Engineer: The target is the bacterial PhnA protein: MVVKDSNGNQLNDGDSVSVIKDLSPKGAPTIKRGTKVKIRLTDNEEEVEGKVNGSMMVLRVEFLKKL

The starting antibody Fv, numbered sequentially along each chain, is: VH: QVQLQESGPGLVKPSETLSLTCTVSGGSVSGDRVYWGWIRQPPGKGLEWIGSIYSKGKVSYNPSLKSRVTISVDTSKNQFSLKMNSMTAADTAVYYCARDGDTLEGFSEALRLEYFVYWGQGTLVTVSS VL: QSALTQPPSVSGAPGQRVAISCTGSSAFIGAAGYLHWYQQLPRTAPKLLIYGWNDRPSGVPDRFSGSQSGTSASLVITGLQPEDEADYFCQSRGKRERKWVFGTGTKVTVL

Modelled complex:
């Protein structure tokens, strides 16, 4: 399974990414564009998990850019 | 609008395989980017997540049950199914199918909070001779 | 093996306030992600009550609210009504492969 960021770059456990736009999820605080997140892969190639604003969250890779 | 209905036998003999099906209406089992889950509840006890299948076929299982559980999708019938091998009396429970929450206007699509919003009514499965 | 512990029961008279705790390790509450609550009326399926700590789906009255502190969370019911007599479960994400972890459940009795 290969997980890729919004630009097609491969993501791996421990990579750092930035959020490419403001994300305002219902049930959670807004995540500002440019927020940096250290990621871990999940069992789903369209998602990664990472700590945002002190909480672990599941982020869709289409909104992420590998740093 | 999405509705879920469990079907399958109410009685299973010890050591045999449970086979349950969840029929989805008011939505597509394969069209959305959601998880379809199976949860069980022994009578008078708590909820236990069994496993979930992503609409695009990826499956996640509860590690404590993983060795004897298979979840699959039948897109032609708009259904997803549970098979659980080697049933024992401890597996007597109400079995629910469920779907994770929807996103509103794309915002929740960026961030998935992993809760179940749509549930079937549940089906009691008794394991007895 | 339950990672989320709740009191087995709480009770209150109509109009009173009750609170239901949900406690776990930092692997399941707080830094681990967001916590959700379900109501299960007798002989019915669970219903999502609170998601993302304190958001309510349409149709859930505002007398239900959630709160969190560290590795503990609470569901609060104010103005307790007879129809609130039910089982209540917290739920969080777990680790990579155990994405849905339910609490032990709390029965609310209305006196």
């Amino acid at each position: 399974m290969v997980v890729k960021d919004s630009n097609g770059n491969q993501l791996n456990d421990g990579d750092s990414v930035s959020v490419i736009k403001d994300l305002s999820p219902k049930g959670a605080p807004t995540i500002k564009r440019g927020t940096k997140v250290k990621i871990r892969l999940t069992d789903n190639e369209e998602e990664v998990e990472g700590k945002v604003n002190g909480s672990m969250m599941v982020l869709r890779v289409e909104f992420l850019k590998k740093l | 609008q999405v509705q879920l209905q469990e079907s399958g036998p109410g009685l299973v003999k010890p050591s045999e395989t449970l086979s349950l099906t969840c029929t989805v209406s008011g939505g597509s089992v394969s069209g959305d980017r959601v998880y379809w889950g199976w949860i069980r509840q022994p009578p008078g006890k708590g909820l236990e997540w069994i496993g979930s299948i992503y609409s695009k076929g990826k499956v996640s299982y509860n590690p404590s049950l993983k060795s004897r559980v298979t979840i699959s999708v039948d897109t032609s019938k708009n259904q997803f199914s549970l098979k659980m091998n080697s049933m024992t009396a401890a597996d007597t429970a109400v079995y629910y199918c469920a779907r994770d929450g929807d996103t509103l206007e794309g915002f929740s699509e960026a961030l998935r909070l992993e809760y179940f919003v749509y549930w079937g009514q549940g089906t009691l499965v008794t394991v007895s001779s | 093996q339950s990672a989320l512990t709740q009191p087995p029961s709480v009770s209150g008279a109509p109009g009173q306030r009750v609170a239901i705790s949900c406690t776990g390790s930092s692997a399941f509450i707080g830094a681990a992600g967001y916590l959700h609550w379900y109501q299960q009326l007798p002989r019915t399926a669970p219903k999502l009550l609170i998601y993302g700590w304190n958001d309510r789906p349409s149709g859930v009255p505002d007398r239900f609210s959630g709160s969190q502190s560290g590795t503990s969370a609470s569901l609060v019911i104010t103005g307790l009504q007879p129809e609130d007599e039910a089982d209540y479960f917290c739920q969080s994400r777990g680790k990579r492969e155990r994405k849905w972890v339910f609490g032990t459940g709390t029965k609310v009795t209305v006196l």

Analyst: The structures and effects discussed here are a model's predictions, plausible but untested by experiment.

Engineer: What happens in the first trial, with heavy L113E and light Y34V?

Analyst: Predicted affinity falls sharply, so the starting design remains the reference, our best so far. Heavy Leu113 rests against target Gly27, and light Tyr34 covers target Ala28, Ser55 and Met57. The variant has no reliable pose, but adding a charge and removing a ring may both spoil the fit to this uncharged patch.

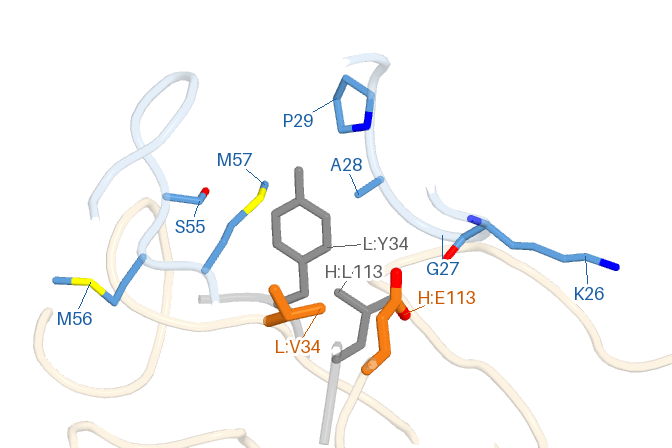
Light Y34V and heavy L113E, with old side chains gray and new ones orange, near target Gly27, Ala28 and Met57 in blue. The close-ups each come from a single predicted structure, whose polar contacts are dashed; the discussion ignores those that don't recur across predictions.

Engineer: What about heavy L113W with light Y51D?

Analyst: Again there is a steep fall in predicted affinity. Light Tyr51, a framework residue, normally lies against target Lys26 and Gly27. Aspartate may cover too little of that loop, or tryptophan may crowd it, though the new contacts are too uncertain to tell.

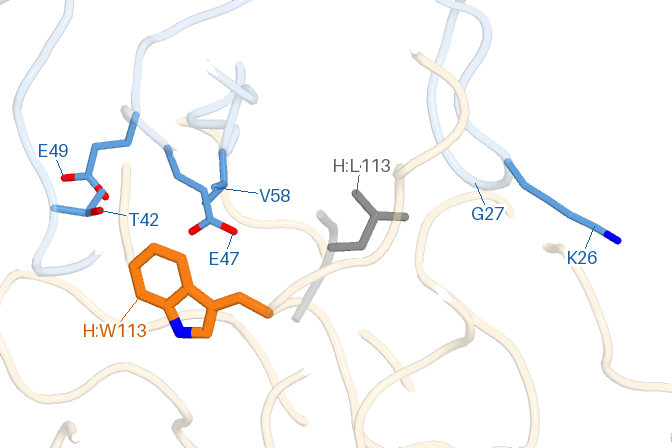
Heavy L113W, overlaid on the reference pose near target Lys26, Gly27 and Val58.

Engineer: And heavy Y54F together with light G33Y?

Analyst: Predicted affinity falls a long way. Heavy Tyr54 contacts target Asn44 and hydrogen-bonds to target Glu46, while light Gly33 only grazes target Met56. Phenylalanine lacks the hydroxyl for that bond, and replacing glycine could distort the light-chain loop. Without a dependable pose, both explanations are tentative.

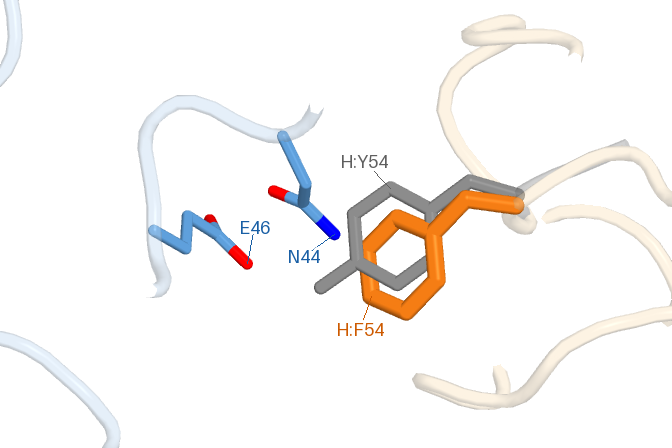
Heavy Y54F, overlaid on the reference pose beside target Asn44 and Glu46.

Engineer: How do heavy E109D and light R96L fare?

Analyst: Predicted affinity falls. In the reference, heavy Glu109 bonds through its backbone to target Arg60. Light Arg96 lies along target Leu41 and Thr42 and donates a hydrogen bond to the former's backbone, which a leucine side chain cannot do. That may contribute, but the variant's placement is uncertain.

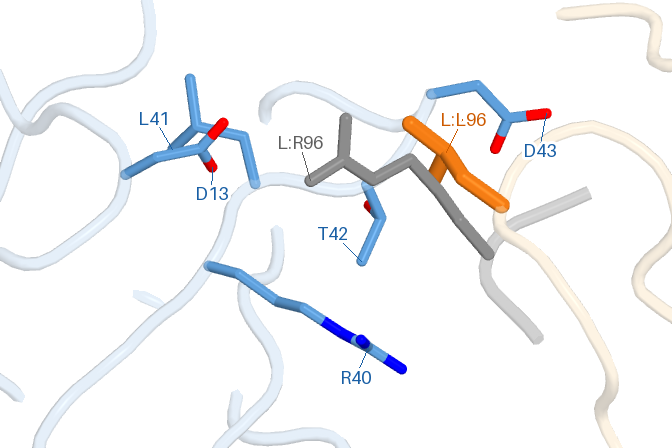
Light R96L near target Arg40, Leu41 and Thr42.

Engineer: Suppose the mutations are heavy S60E, heavy S108A and light Y34R.

Analyst: They bring a large fall in predicted affinity, with no trustworthy pose. Heavy Ser60 hydrogen-bonds to target Asp43, so glutamate there could meet repulsion. Light Tyr34 also gives up its ring against target Met57, whereas heavy Ser108 has little contact to lose.

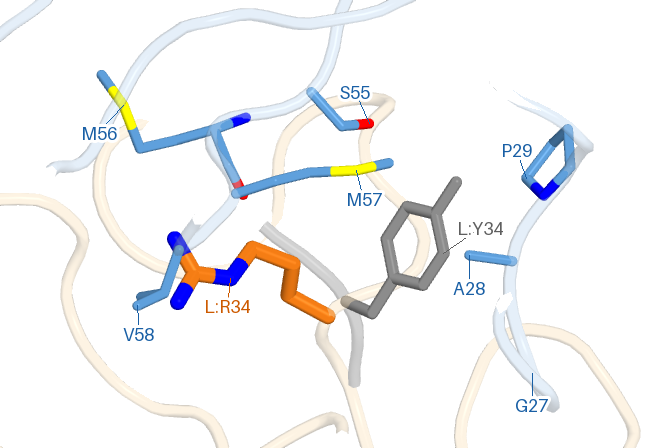
Light Y34R, overlaid on the reference pose near target Ala28, Ser55 and Met57.

Engineer: What comes of heavy L113I, light Y51R and light R96F?

Analyst: Predicted affinity falls, leaving the starting design as the reference. The new arrangement is unclear, but light Arg51 would bring a like charge toward target Lys26, and light Phe96 cannot keep arginine's bond to target Leu41. Isoleucine also changes the shape presented to target Gly27.

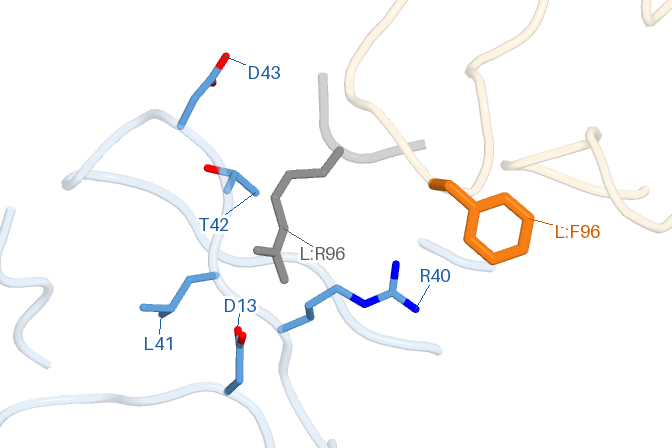
Light R96F, overlaid on the reference pose near target Arg40, Leu41 and Thr42.

Engineer: How about heavy S55R, heavy L111V and light D55T?

Analyst: Predicted affinity rises, and all three enter the reference. Heavy Ser55 has no stable partner, but arginine reaches target Glu46 for a salt bridge, while heavy Arg33 loses its own bridge there. Heavy Val111 keeps leucine's contacts with target Pro25 and Met57. Light Thr55 stays against target Gly27 without aspartate's hydrogen bond. Elsewhere, heavy Tyr35 bonds to target Glu47 and heavy Lys58 pairs with target Glu45. Better matching of this acidic stretch may explain the gain, though no mutation is tested alone.

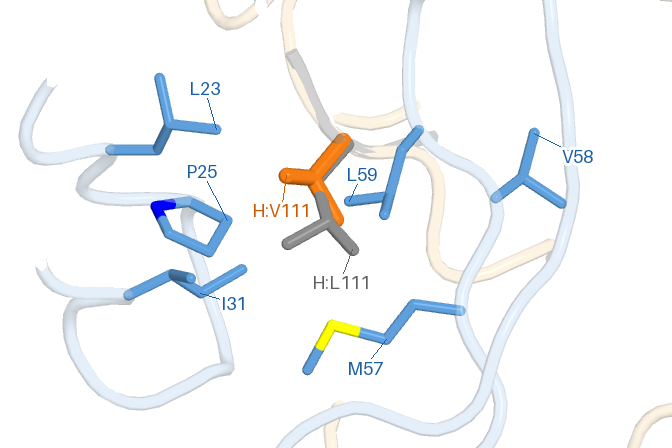
Heavy L111V among target Leu23, Pro25 and Met57.

Engineer: From there, what do heavy R33Y, Y54F and V111I do?

Analyst: Predicted affinity falls. Heavy residue 33 trades its salt bridge with target Glu62 for a hydrogen bond to target Glu47, and heavy Phe54 loses the bond to target Glu46. Heavy Ile111 reaches further into the hydrophobic patch, adding target Leu23, Ile31 and Leu59. The polar losses may outweigh that extra packing.

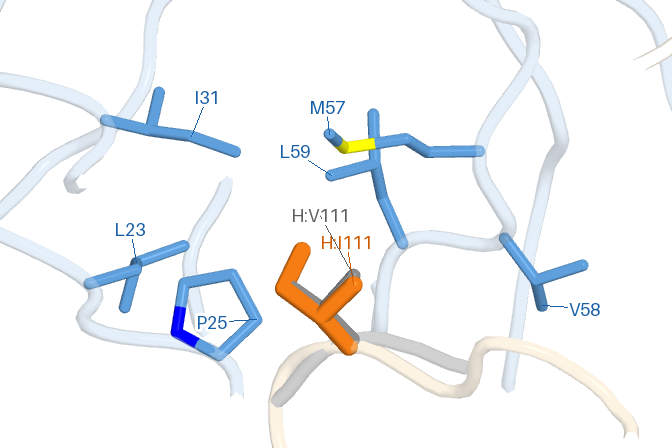
Heavy V111I among target Leu23, Pro25, Ile31, Met57 and Leu59.

Engineer: And heavy Y54K with heavy V111N?

Analyst: Predicted affinity falls heavily, and the model cannot place the variant with confidence. Polar asparagine probably suits target Pro25 and Met57 less well than valine does. Lysine complements the charge of target Glu46, but lacks the ring that sits against target Asn44.

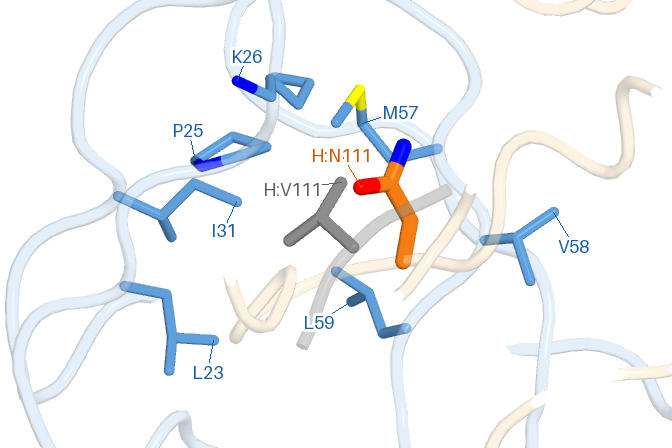
Heavy V111N near target Pro25, Met57 and Leu59.

Engineer: What follows from heavy K58I and light A32G?

Analyst: A rise in predicted affinity makes this the new reference. Heavy residue 58 gives up its salt bridge to target Glu45 and settles against target Asn44, while light residue 32 skims target Met56 both before and after. An exposed salt bridge can be worth less than snug packing, which may apply here, although glycine could also help by relaxing its loop.

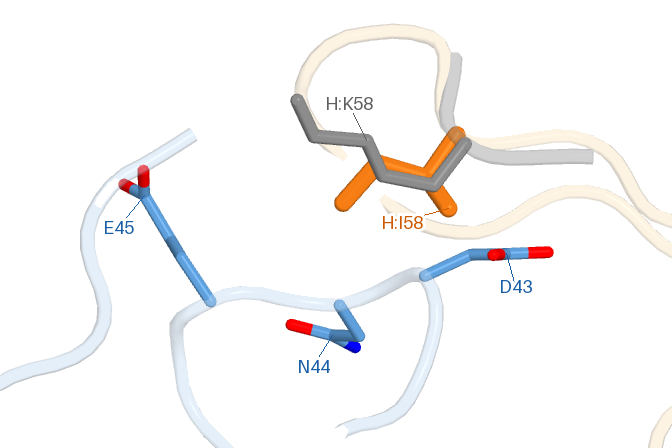
Heavy K58I beside target Asp43, Asn44 and Glu45.

Engineer: What if heavy Y54F is paired with light Y51H?

Analyst: The fall in predicted affinity is large. Heavy Phe54 still touches target Asn44 and Glu46, but loses tyrosine's hydrogen bonds to target Glu46 and Arg60. Light His51 hardly reaches target Lys26, where tyrosine covers both it and Gly27. Neighbouring contacts with target Ala28 also disappear, suggesting a looser hold on two separate loops.

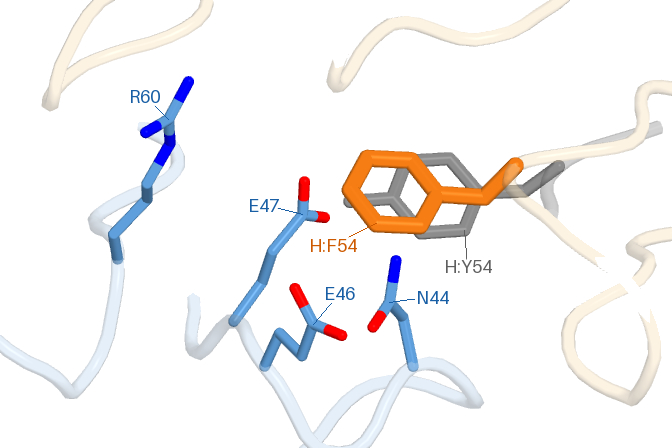
Heavy Y54F with target Asn44, Glu46, Glu47 and Arg60.

Engineer: How does the design respond to heavy F107M, light R93Q and light R96P?

Analyst: Its predicted affinity falls. Light Arg93 forms a salt bridge with target Glu49 and leans on target Met56, whereas glutamine keeps only a faint touch on the methionine. That seems the likeliest cost, since heavy Phe107 makes little contact and light Pro96 removes a like charge near target Arg40.

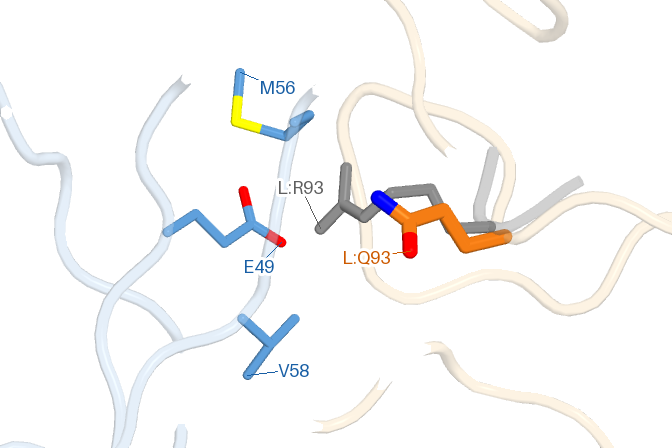
Light R93Q near target Glu49, Met56 and Val58.

Engineer: What about light Y34R and light G52T?

Analyst: With those, predicted affinity falls. Tyrosine's broad contact with target Ala28, Ser55 and Met57 shrinks to arginine's glancing touch on target Met56 and Met57. Light Thr52, like the glycine it replaces, only brushes target Gly27. Heavy Val111 and Leu113 lose packing too, so the ring may help seat its neighbours.

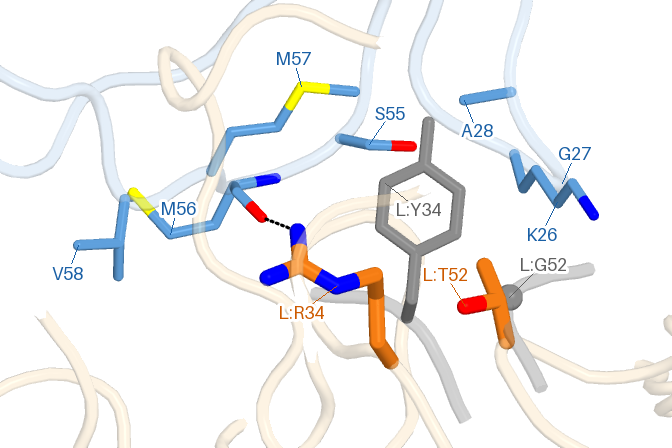
Light Y34R and G52T near target Gly27, Ala28, Met56 and Met57.

Engineer: And heavy R112I combined with light R93H?

Analyst: Predicted affinity falls steeply. Heavy Ile112 retains the backbone hydrogen bond with target Val58 but loses the salt bridge to target Glu47, which now has the like charge of heavy Glu114 nearby. Light His93 loses the bridge to target Glu49. Leaving both acids without their arginines is a plausible cause.

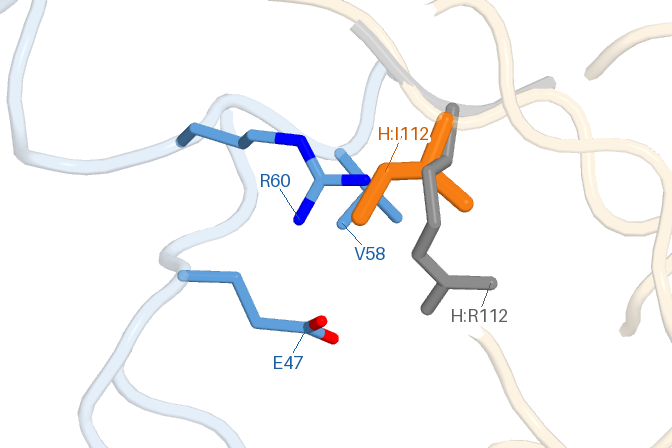
Heavy R112I beside target Glu47, Val58 and Arg60.

Engineer: What does light R93H do alongside light G52N?

Analyst: Here too, predicted affinity falls far below the reference. Histidine scarcely reaches target Glu49, and light Asn52 lacks even glycine's faint contact with target Gly27. Packing by heavy Leu113 on target Gly27 and Ala28 also goes. Every replacement of light Arg93 accompanies a fall, suggesting its salt bridge matters, though other mutations are always present.

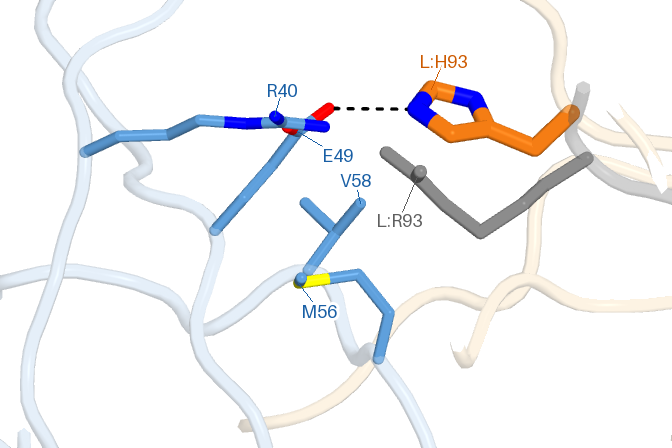
Light R93H near target Arg40, Glu49 and Met56.

Engineer: How do heavy D32R and heavy S108R turn out?

Analyst: Predicted affinity rises, and the reference takes on both. Heavy Asp32 has no lasting contact, and heavy Ser108 merely brushes target Pro25. Now heavy Arg32 forms a salt bridge with target Glu46, and heavy Arg108 with target Glu62. Light Trp53 also gains a backbone bond with target Gly27. The pair appears to add charge complementarity at positions with little to lose.

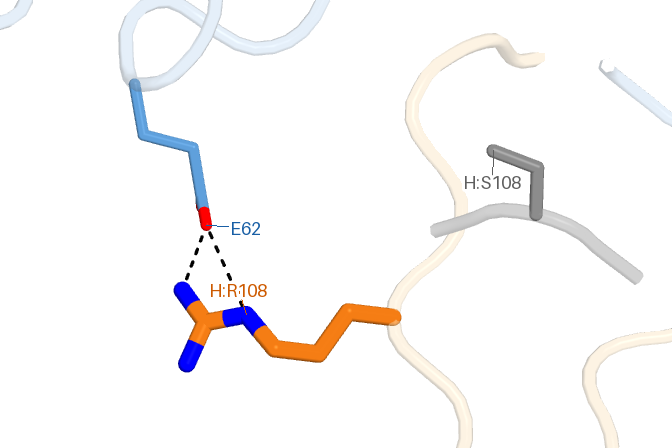
Heavy S108R beside target Glu62.

Engineer: What happens with heavy L104D and light A31V?

Analyst: There is a fall in predicted affinity, so neither is kept. Heavy residue 104 has no steady partner in either form. Light Ala31 makes a backbone-to-backbone hydrogen bond with target Met56 that valine loses, and light Gly30's bond to target Ser55 goes too. The branched side chain may shift this loop, though an indirect effect of the aspartate remains possible.

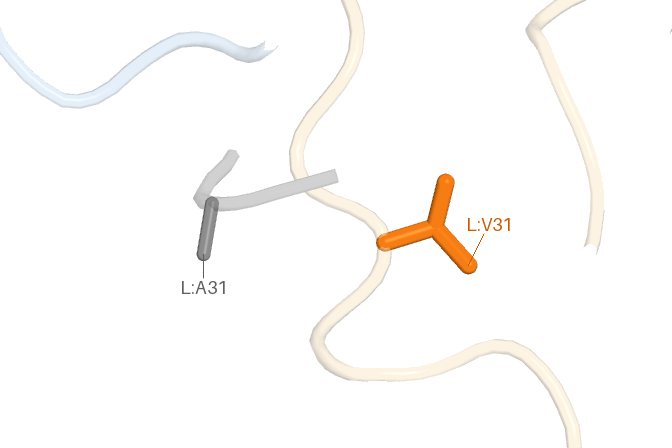
Light A31V, with no target residue near enough to be shown.

Engineer: Which design is best overall?

Analyst: The one carrying heavy D32R, S55R, K58I, S108R and L111V, plus light A32G and D55T. Its predicted affinity is far above that of the start, and its interface is modelled with confidence.

Its sequence is: VH: QVQLQESGPGLVKPSETLSLTCTVSGGSVSGRRVYWGWIRQPPGKGLEWIGSIYRKGIVSYNPSLKSRVTISVDTSKNQFSLKMNSMTAADTAVYYCARDGDTLEGFREAVRLEYFVYWGQGTLVTVSS VL: QSALTQPPSVSGAPGQRVAISCTGSSAFIGAGGYLHWYQQLPRTAPKLLIYGWNTRPSGVPDRFSGSQSGTSASLVITGLQPEDEADYFCQSRGKRERKWVFGTGTKVTVL

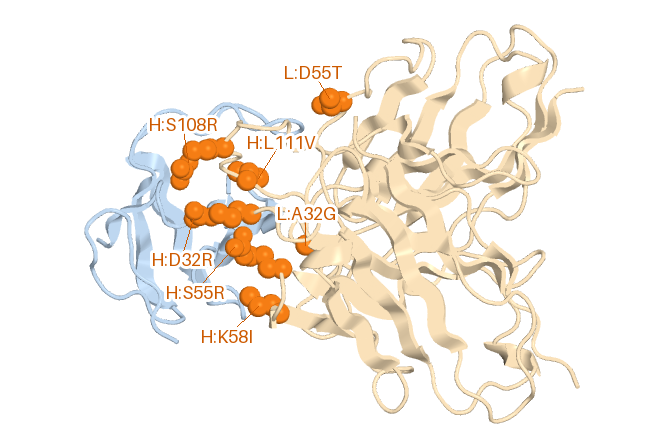
The whole final complex, with the target pale blue, the binder pale orange and side chains that differ from the start as orange spheres.

Engineer: So what does this target want from a binder?

Analyst: The predictions favor a closely fitted heavy CDR3 supported by arginines facing the target's acids. Heavy Ala110 and Arg112 pair their backbones with target Arg60 and Val58, while hydrophobic heavy Val111 and Leu113 cover target Pro25, Gly27 and Met57. Heavy Arg32 meets target Glu46, heavy Arg112 meets target Glu47, light Arg93 meets target Glu49, and heavy Arg33 and Arg108 share target Glu62. Not every charge pair is needed: heavy position 58 accepts isoleucine, and heavy Arg55's bridge is absent from the final interface.

They also favor tyrosine at heavy 54, for its bond to target Glu46, and at light 34 and 51, for broad contact around the target loop from Lys26 to Ala28. Small residues at light 30 and 31 appear to suit backbone bonding to target Ser55 and Met56.

They disfavor replacing those tyrosines, removing heavy Arg33, heavy Arg112 or light Arg93, and putting polar side chains at heavy 111 or 113. Because the mutations always come in groups, each of these preferences is an inference.